Nanobody mutations against a DUF1798 family protein

The target is a DUF1798 family protein from Bacillaceae: MDKSFILEQTKKLIEYNHRADEIFEQVKAEGKERDFYSEVKPFADDVHLLAREWAEAVKSWMKVESLSYLYPLQVDQAADNISNVAIQAFYPKTSLSRFKSHVQSVEFTLQNILREAERKLK

The starting binder is a nanobody, numbered sequentially along its chain: QVQLVETGGGLVQPGGSLRLSCTASGFTSHILYTTWYRQAPGKQRELVAVIFLNVDITNYTDSVRGRFTISRDNTKNMVYLQMNSLKPEDTAVYYCNVFLSDSWGQGTQVTVSS

The predicted pose of the binder on its target:
């Protein structure tokens, strides 16, 4: 188990979540879909790959340490949600309220795991 | 490790229809998206359509929008490309691909001519 991976990659996923939110603001304002191959695919692939690896690492960590107010289901939901918002951000017909709700839910879980990682992975 | 098989191509007249099928094996059940590409002789492979399996989003290149429909049969784990109102410029070898696959199948030939 690579504890430094969990810390650094949780920070990276927070950055990805913020970038997805920024992308959506621009896409919604422009009303234009972005090109799949040059824009959507590179971002969606990077986010999805990291989210899956991160989720498995965090769940393995939870088997050997008790993390306050965190459950494996929340980790899986965050990984699924960030993968989905990374795609939805590029499509102006995405529901604004549903998108923002998912971004906020992901942020909450990632910040909680970041705090636990900073506290326990020194 | 991913094996991709495209079927359903053929020769049709302008205005005709074809339905292509994509079967992928050796991959996990958590596929982020499936794509269709096409390549005409002497041209670069171009995106035709994509389906993002968990977010109910499909997208198409402009030249096929309104004529082609990408879809999934969840019971058979198959992805389809329904091609209507075919034009001679749609003549190409069609390929499907999936998230993280660097492998390509043999493709299926679609020929649209009088």
């Amino acid at each position: 188990m690579d504890k430094s991976f969990i810390l650094e990659q949780t920070k990276k996923l927070i950055e990805y979540n913020h970038r997805a939110d920024e992308i959506f603001e621009q896409v919604k304002a422009e009303g234009k879909e972005r090109d799949f191959y040059s824009e959507v695919k590179p971002f969606a692939d990077d986010v999805h790959l990291l989210a899956r690896e991160w989720a498995e690492a965090v769940k393995s960590w939870m088997k050997v340490e008790s993390l306050s107010y965190l459950y494996p289901l929340q980790v899986d939901q965050a990984a699924d949600n960030i993968s989905n918002v990374a795609i939805q951000a590029f499509y102006p017909k995405t529901s604004l309220s549903r998108f923002k709700s998912h971004v906020q839910s992901v942020e909450f879980t990632l910040q909680n795991i970041l705090r636990e990682a900073e506290r326990k992975l020194k | 490790q991913v094996q991709l098989v495209e079927t359903g191509g053929g020769l049709v007249q302008p205005g005709g229809s074809l339905r292509l099928s994509c079967t992928a094996s050796g991959f996990t059940s958590h596929i982020l998206y499936t794509t269709w590409y096409r390549q005409a002789p002497g041209k670069q492979r171009e995106l035709v359509a994509v389906i993002f399996l968990n977010v109910d989003i499909t997208n198409y290149t402009d030249s096929v929008r309104g004529r082609f429909t990408i879809s999934r049969d969840n019971t058979k784990n198959m992805v389809y490309l329904q091609m209507n109102s075919l034009k001679p410029e749609d003549t190409a070898v069609y390929y499907c691909n999936v998230f993280l696959s660097d492998s390509w199948g043999q493709g299926t030939q679609v020929t649209v001519s009088s």

All structures and changes in binding described here are predicted, not measured.

Round 1. The binder takes isoleucine in place of Thr35 (CDR1), which packs on target Phe36, and tryptophan in place of Phe99 (CDR3), which lies against target Asp45 and His48. For this variant, predicted affinity improves, and it becomes the reference. Ile35 keeps the Phe36 contact, while Trp99 hydrogen-bonds to Asp45 and packs on target His48 and Leu49. A more hydrophobic neighbor for Phe36 and the added indole donor could each contribute.

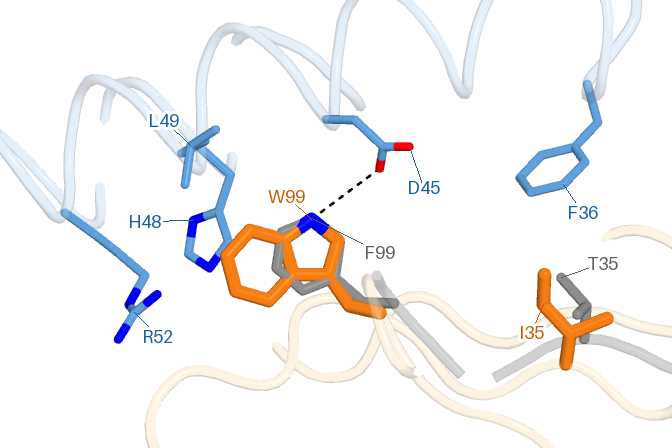
Trp99 and Ile35 near target Phe36, Asp45, His48 and Leu49, with old side chains gray, new ones orange and target residues blue. These views use one predicted model apiece and draw its polar contacts as dashes; a bond that most other predictions lack is treated as absent in the text.

Round 2. Tyrosine goes in place of Phe27, which has no steady contact, with tyrosine in place of Phe52 and lysine in place of Val55 in CDR2. Phe52 touches target Phe36, Val40 and Ile87, and Val55 touches target Asn84, Ile87 and Gln88. Predicted affinity falls far below the reference. No reliable pose emerges, perhaps because a hydroxyl and a charge intrude on largely nonpolar packing.

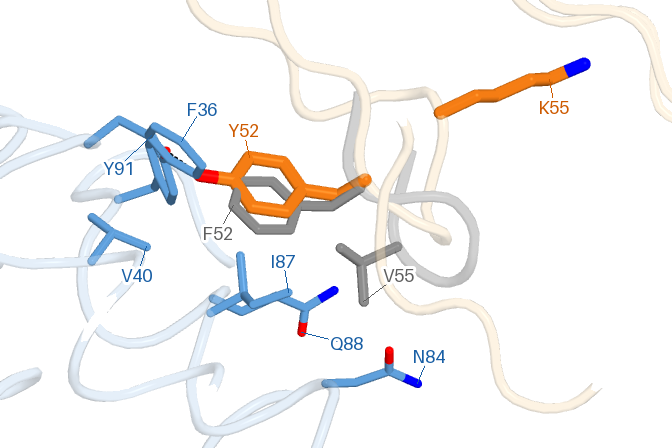
Tyr52 and Lys55 with target Phe36, Val40, Asn84, Ile87 and Gln88.

Round 3. The mutations are lysine in place of Tyr33, which packs on and hydrogen-bonds to target Lys41 and Asp45, and valine in place of Phe52, the neighbor of target Phe36, Val40 and Ile87. Introduced into the binder, they give a severely compromised predicted affinity. The pose is uncertain, and the loss of either aromatic ring could be responsible.

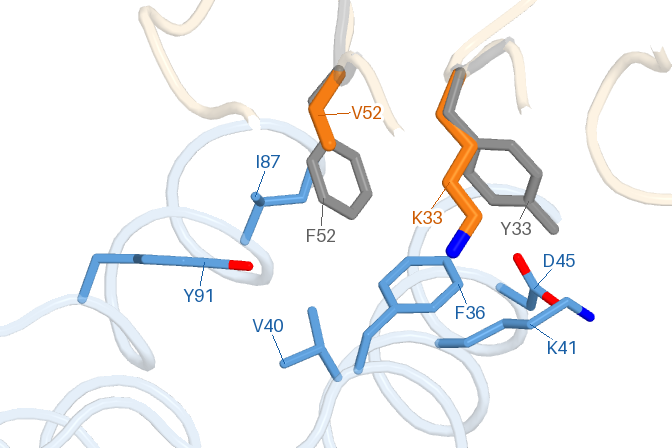
Lys33 and Val52, overlaid on the reference pose, with target Phe36, Lys41, Asp45 and Ile87.

Round 4. The binder receives arginine in place of Tyr33, arginine in place of Asn54 and lysine in place of Ile57. The old residues respectively bond to target Lys41 and Asp45, graze target Asn84, and pack on target Gln88 and Tyr91. The model suggests that these mutations greatly loosen binding versus the reference. It cannot place the binder reliably. Three long cations may be poor substitutes here, particularly beside Lys41.

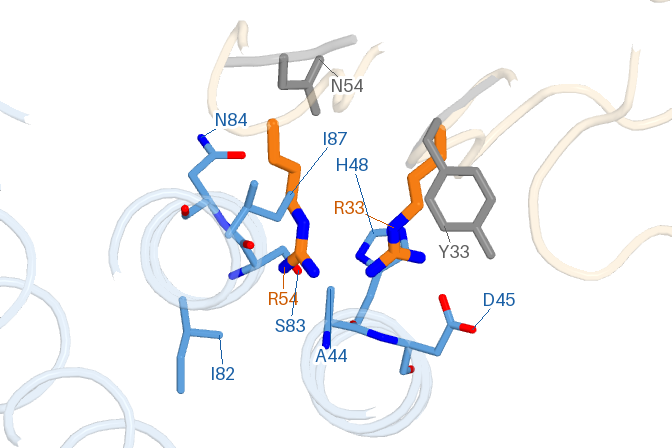
Arg33 and Arg54, overlaid on the reference pose, with target Asp45, His48, Asn84 and Ile87.

Round 5. This round puts arginine in place of Phe52, valine in place of Asn59 and glycine in place of Leu100. Phe52 sits on target Phe36, Val40 and Ile87, Asn59 hydrogen-bonds to target Tyr91, and Leu100 just brushes target Leu49. In this model, the nanobody appears far worse at binding. No dependable pose is found. A charge among hydrophobic residues is a plausible cause, though the mutations are not separated.

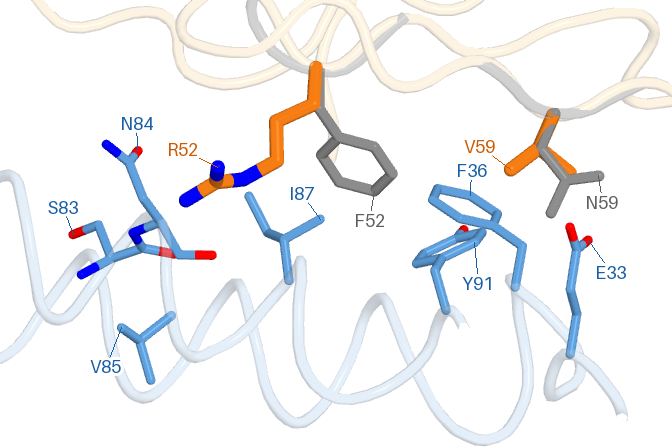
Arg52 and Val59, overlaid on the reference pose, with target Phe36, Ile87 and Tyr91.

Round 6. Histidine goes in place of Asn54, which grazes target Asn84, and phenylalanine in place of Val55, which packs on target Asn84, Ile87 and Gln88. Once they are introduced, the predicted interaction weakens sharply. His54 still only grazes Asn84, Phe55 retains just Gln88, and binder Ile57 loses its own Gln88 contact. The ring may be too bulky for the space valine fills.

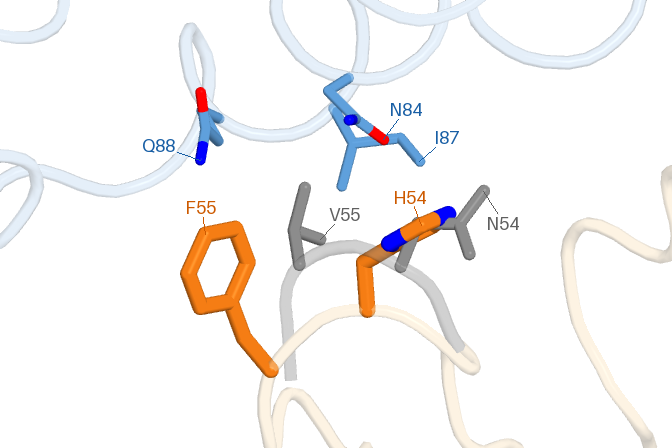
Phe55 and His54 with target Asn84, Ile87 and Gln88.

Round 7. The single mutation is threonine in place of Leu53, a CDR2 residue without a steady target contact. For this variant, predicted affinity improves, and it becomes the reference. Thr53 also stays clear of the target, and a hydrogen bond between binder Tyr37 and target Tyr37, gained in round 1, disappears. The contacts do not explain the improvement.

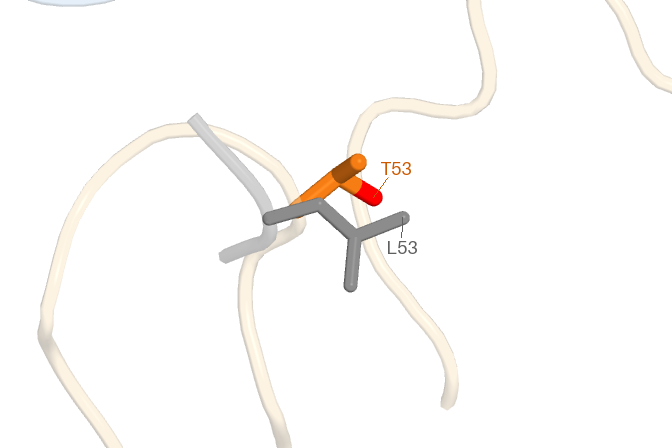
Thr53 in place of Leu53, with no target residue close enough to draw.

Round 8. The binder takes methionine in place of His30, glycine in place of Asn54 and aspartate in place of Asn59. His30 hydrogen-bonds to target Arg52 and, through backbone, to target His48. Asn54 skims target Asn84, and Asn59 bonds to target Tyr91. Predicted affinity declines from the reference. Met30 loses both bonds, Gly54 gains a backbone bond to Asn84, and Asp59 keeps Tyr91 but lies near target Glu33. The lost bonds and like-charge repulsion may outweigh the gain.

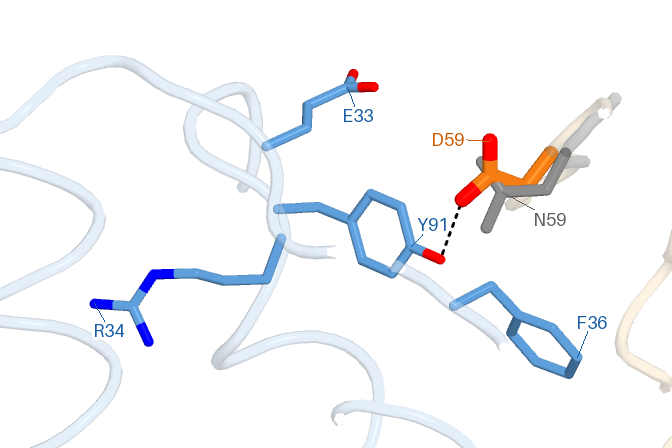
Asp59 with target Glu33, Arg34, Phe36 and Tyr91.

Round 9. Tyrosine goes in place of Leu32, the CDR1 residue packed against target Ala44, His48 and Ile87. Introduced into the binder, it gives a compromised predicted affinity. Tyr32 keeps those partners and adds packing and a hydrogen bond to the backbone of target Ser83, but binder His30 loses its backbone bond to His48. The larger ring may displace the loop, costing more than its new contacts return.

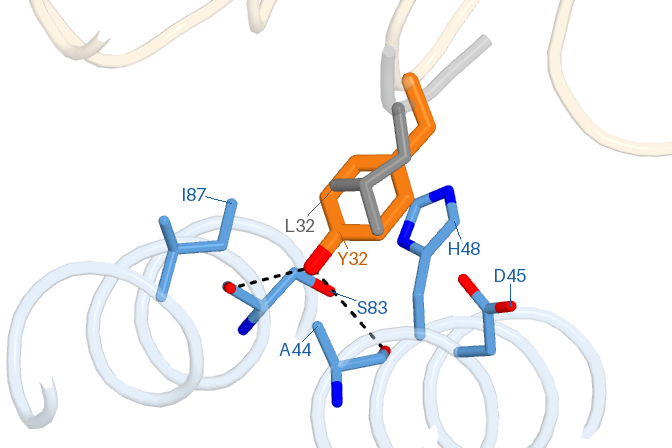
Tyr32 with target Ala44, His48, Ser83 and Ile87.

Round 10. The mutation is proline in place of Ile31, which has no persistent contact with the target. The modeled complex suggests that binding is essentially unchanged, and the reference stays. Pro31 makes no steady contact either, and the loop apparently tolerates its restricted backbone.

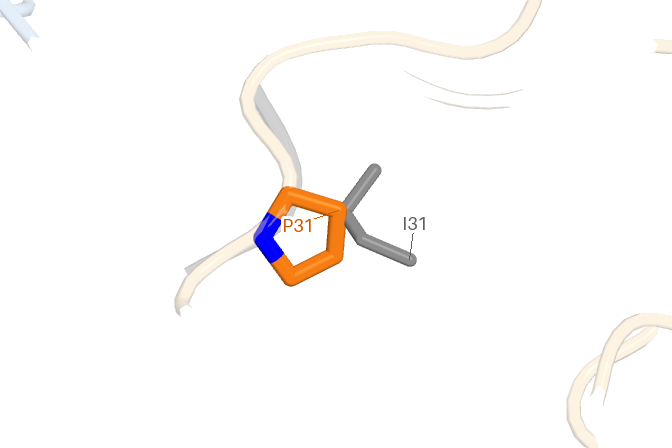
Pro31 in place of Ile31, with no target residue near enough to show.

Round 11. Valine goes in place of Leu32, again at the contact with target Ala44, His48 and Ile87. In this model, it appears to leave the binder worse at binding. Val32 reaches only His48, and binder His30 loses both hydrogen bonds. Together with round 9, this suggests that leucine's size and shape both fill the site and keep His30 positioned.

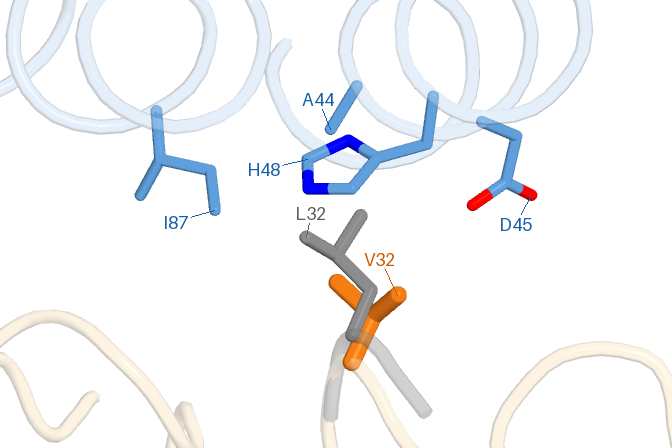
Val32 with target Ala44, Asp45, His48 and Ile87.

Round 12. The binder receives isoleucine in place of Thr28, proline in place of Ile31 and glycine in place of Leu100. Of the old residues, only Leu100 reaches the target, lightly, at Leu49. Once these are introduced, the predicted interaction strengthens, and the variant becomes the reference. None of the new residues makes a steady contact, and binder Trp99 loses Leu49, so contacts offer no explanation. Pro31 alone is neutral, which points to the other mutations or their combination, possibly through loop shape.

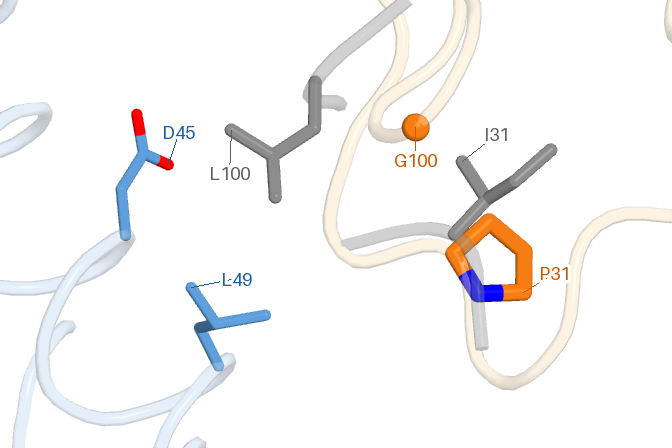
Gly100 and Pro31, with target Asp45 and Leu49.

Round 13. The mutations are phenylalanine in place of Leu32 and valine in place of both Ile35 and Ile57. Leu32 touches target Ala44, His48 and Ile87, Ile35 touches target Phe36, and Ile57 touches target Gln88 and Tyr91. For this variant, predicted affinity declines steeply. Phe32 adds target Ser83, Val35 loses Phe36, and Val57 trades Gln88 for Ile87. Crowding at 32 and reduced reach at the other two positions may all contribute.

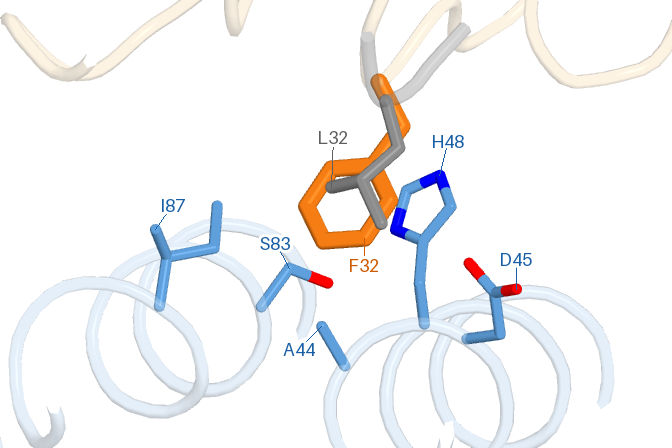
Phe32 with target Ala44, His48, Ser83 and Ile87.

Round 14. Leucine goes in place of Tyr33, the hydrogen-bonding partner of target Lys41 and Asp45. Predicted affinity drops far below the reference. The model finds no trustworthy pose, and this time Tyr33 is the only residue changed. Leucine lacks both the flat ring and the hydroxyl, and the site probably depends on one or both.

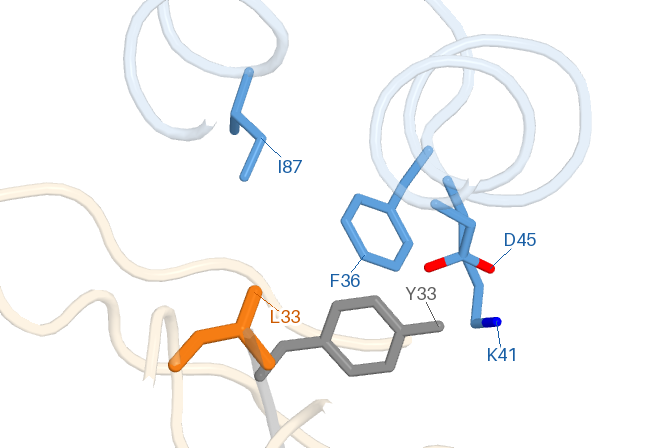
Leu33 with target Phe36, Lys41, Asp45 and Ile87.

Round 15. Glutamate goes in place of Tyr33, which bonds to target Lys41 and Asp45, and glutamine in place of Ile57, which packs on target Gln88 and Tyr91. Introduced together, they give a badly compromised predicted affinity. The pose is again unresolved. Glutamate could pair with Lys41 but would likely repel Asp45, whereas tyrosine's neutral hydroxyl suits both. Gln57 also reduces hydrophobic surface.

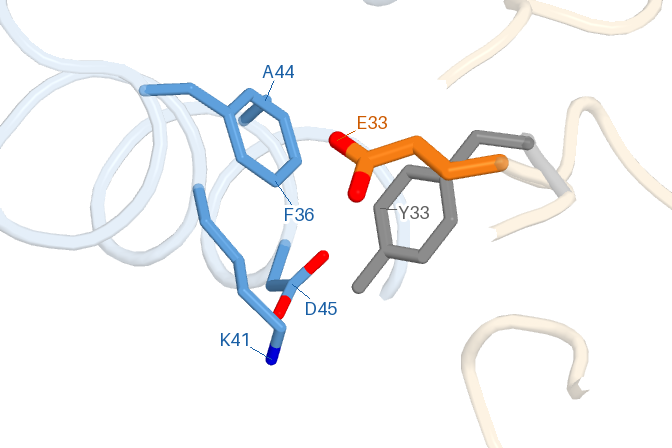
Glu33, overlaid on the reference pose, with target Phe36, Lys41, Ala44 and Asp45.

Round 16. The binder takes alanine in place of Leu32, isoleucine in place of Val50 and tyrosine in place of Asn59. Leu32 packs on target Ala44, His48 and Ile87, Val50 rests on target Phe36, and Asn59 bonds to target Tyr91. The modeled complex suggests much looser binding than the reference. The pose shifts, with Ala32 keeping only His48 and Tyr59 making no steady contact. Ile50 still meets Phe36, but binder Ile35 no longer does. An underfilled site at 32 and the lost Tyr91 bond are plausible causes.

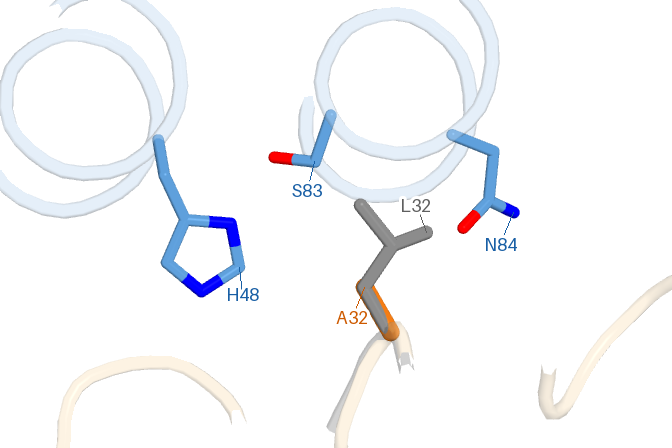
Ala32 with target His48, Ser83 and Asn84, with the reference binder overlaid on the new pose.

The best design is the round 12 variant, which carries Ile28, Pro31, Ile35, Thr53, Trp99 and Gly100. It has a confidently modeled interface and is predicted to bind far better than the start.

Final sequence: QVQLVETGGGLVQPGGSLRLSCTASGFISHPLYTIWYRQAPGKQRELVAVIFTNVDITNYTDSVRGRFTISRDNTKNMVYLQMNSLKPEDTAVYYCNVWGSDSWGQGTQVTVSS

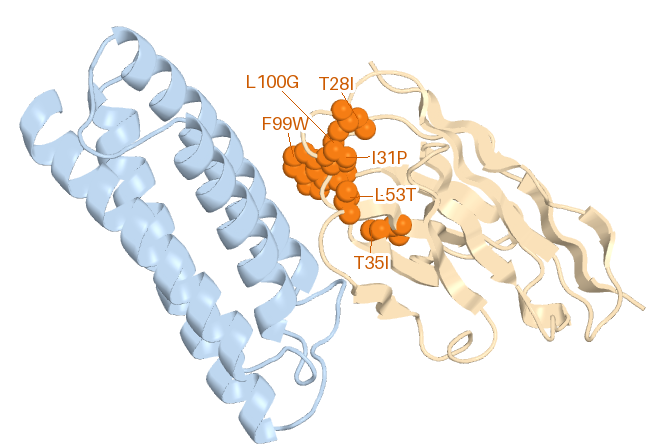
The final complex, with the target pale blue, the binder pale orange and side chains that differ from the start as orange spheres.

The predictions favor a binder that combines snug hydrophobic packing with a few neutral hydrogen-bonding groups. The clearest preferences, supported by single mutations, are tyrosine at binder position 33, bridging target Lys41 and Asp45, and leucine at 32, fitted against target Ala44, His48 and Ile87.

Evidence for the rest comes from combined mutations and modeled contacts. Target Phe36 is covered by the nonpolar binder residues Ile35, Leu47, Val50 and Phe52, the last also reaching target Ile87. The branched binder residues Val55 and Ile57 suit the surface formed by target Asn84, Ile87, Gln88 and Tyr91. Binder His30 supplies hydrogen bonds to target His48 and Arg52, and Asn59 supplies one to Tyr91. Trp99 lays a ring on His48, although its earlier Asp45 bond is absent from the final model.

The predictions disfavor replacing Tyr33 or Phe52, enlarging or shrinking Leu32, adding bulk at 55, putting charges at the packing positions, and placing an acid near target Glu33. Additional contacts do not guarantee better predicted binding, and some gains come from mutations that make no steady contact with the target.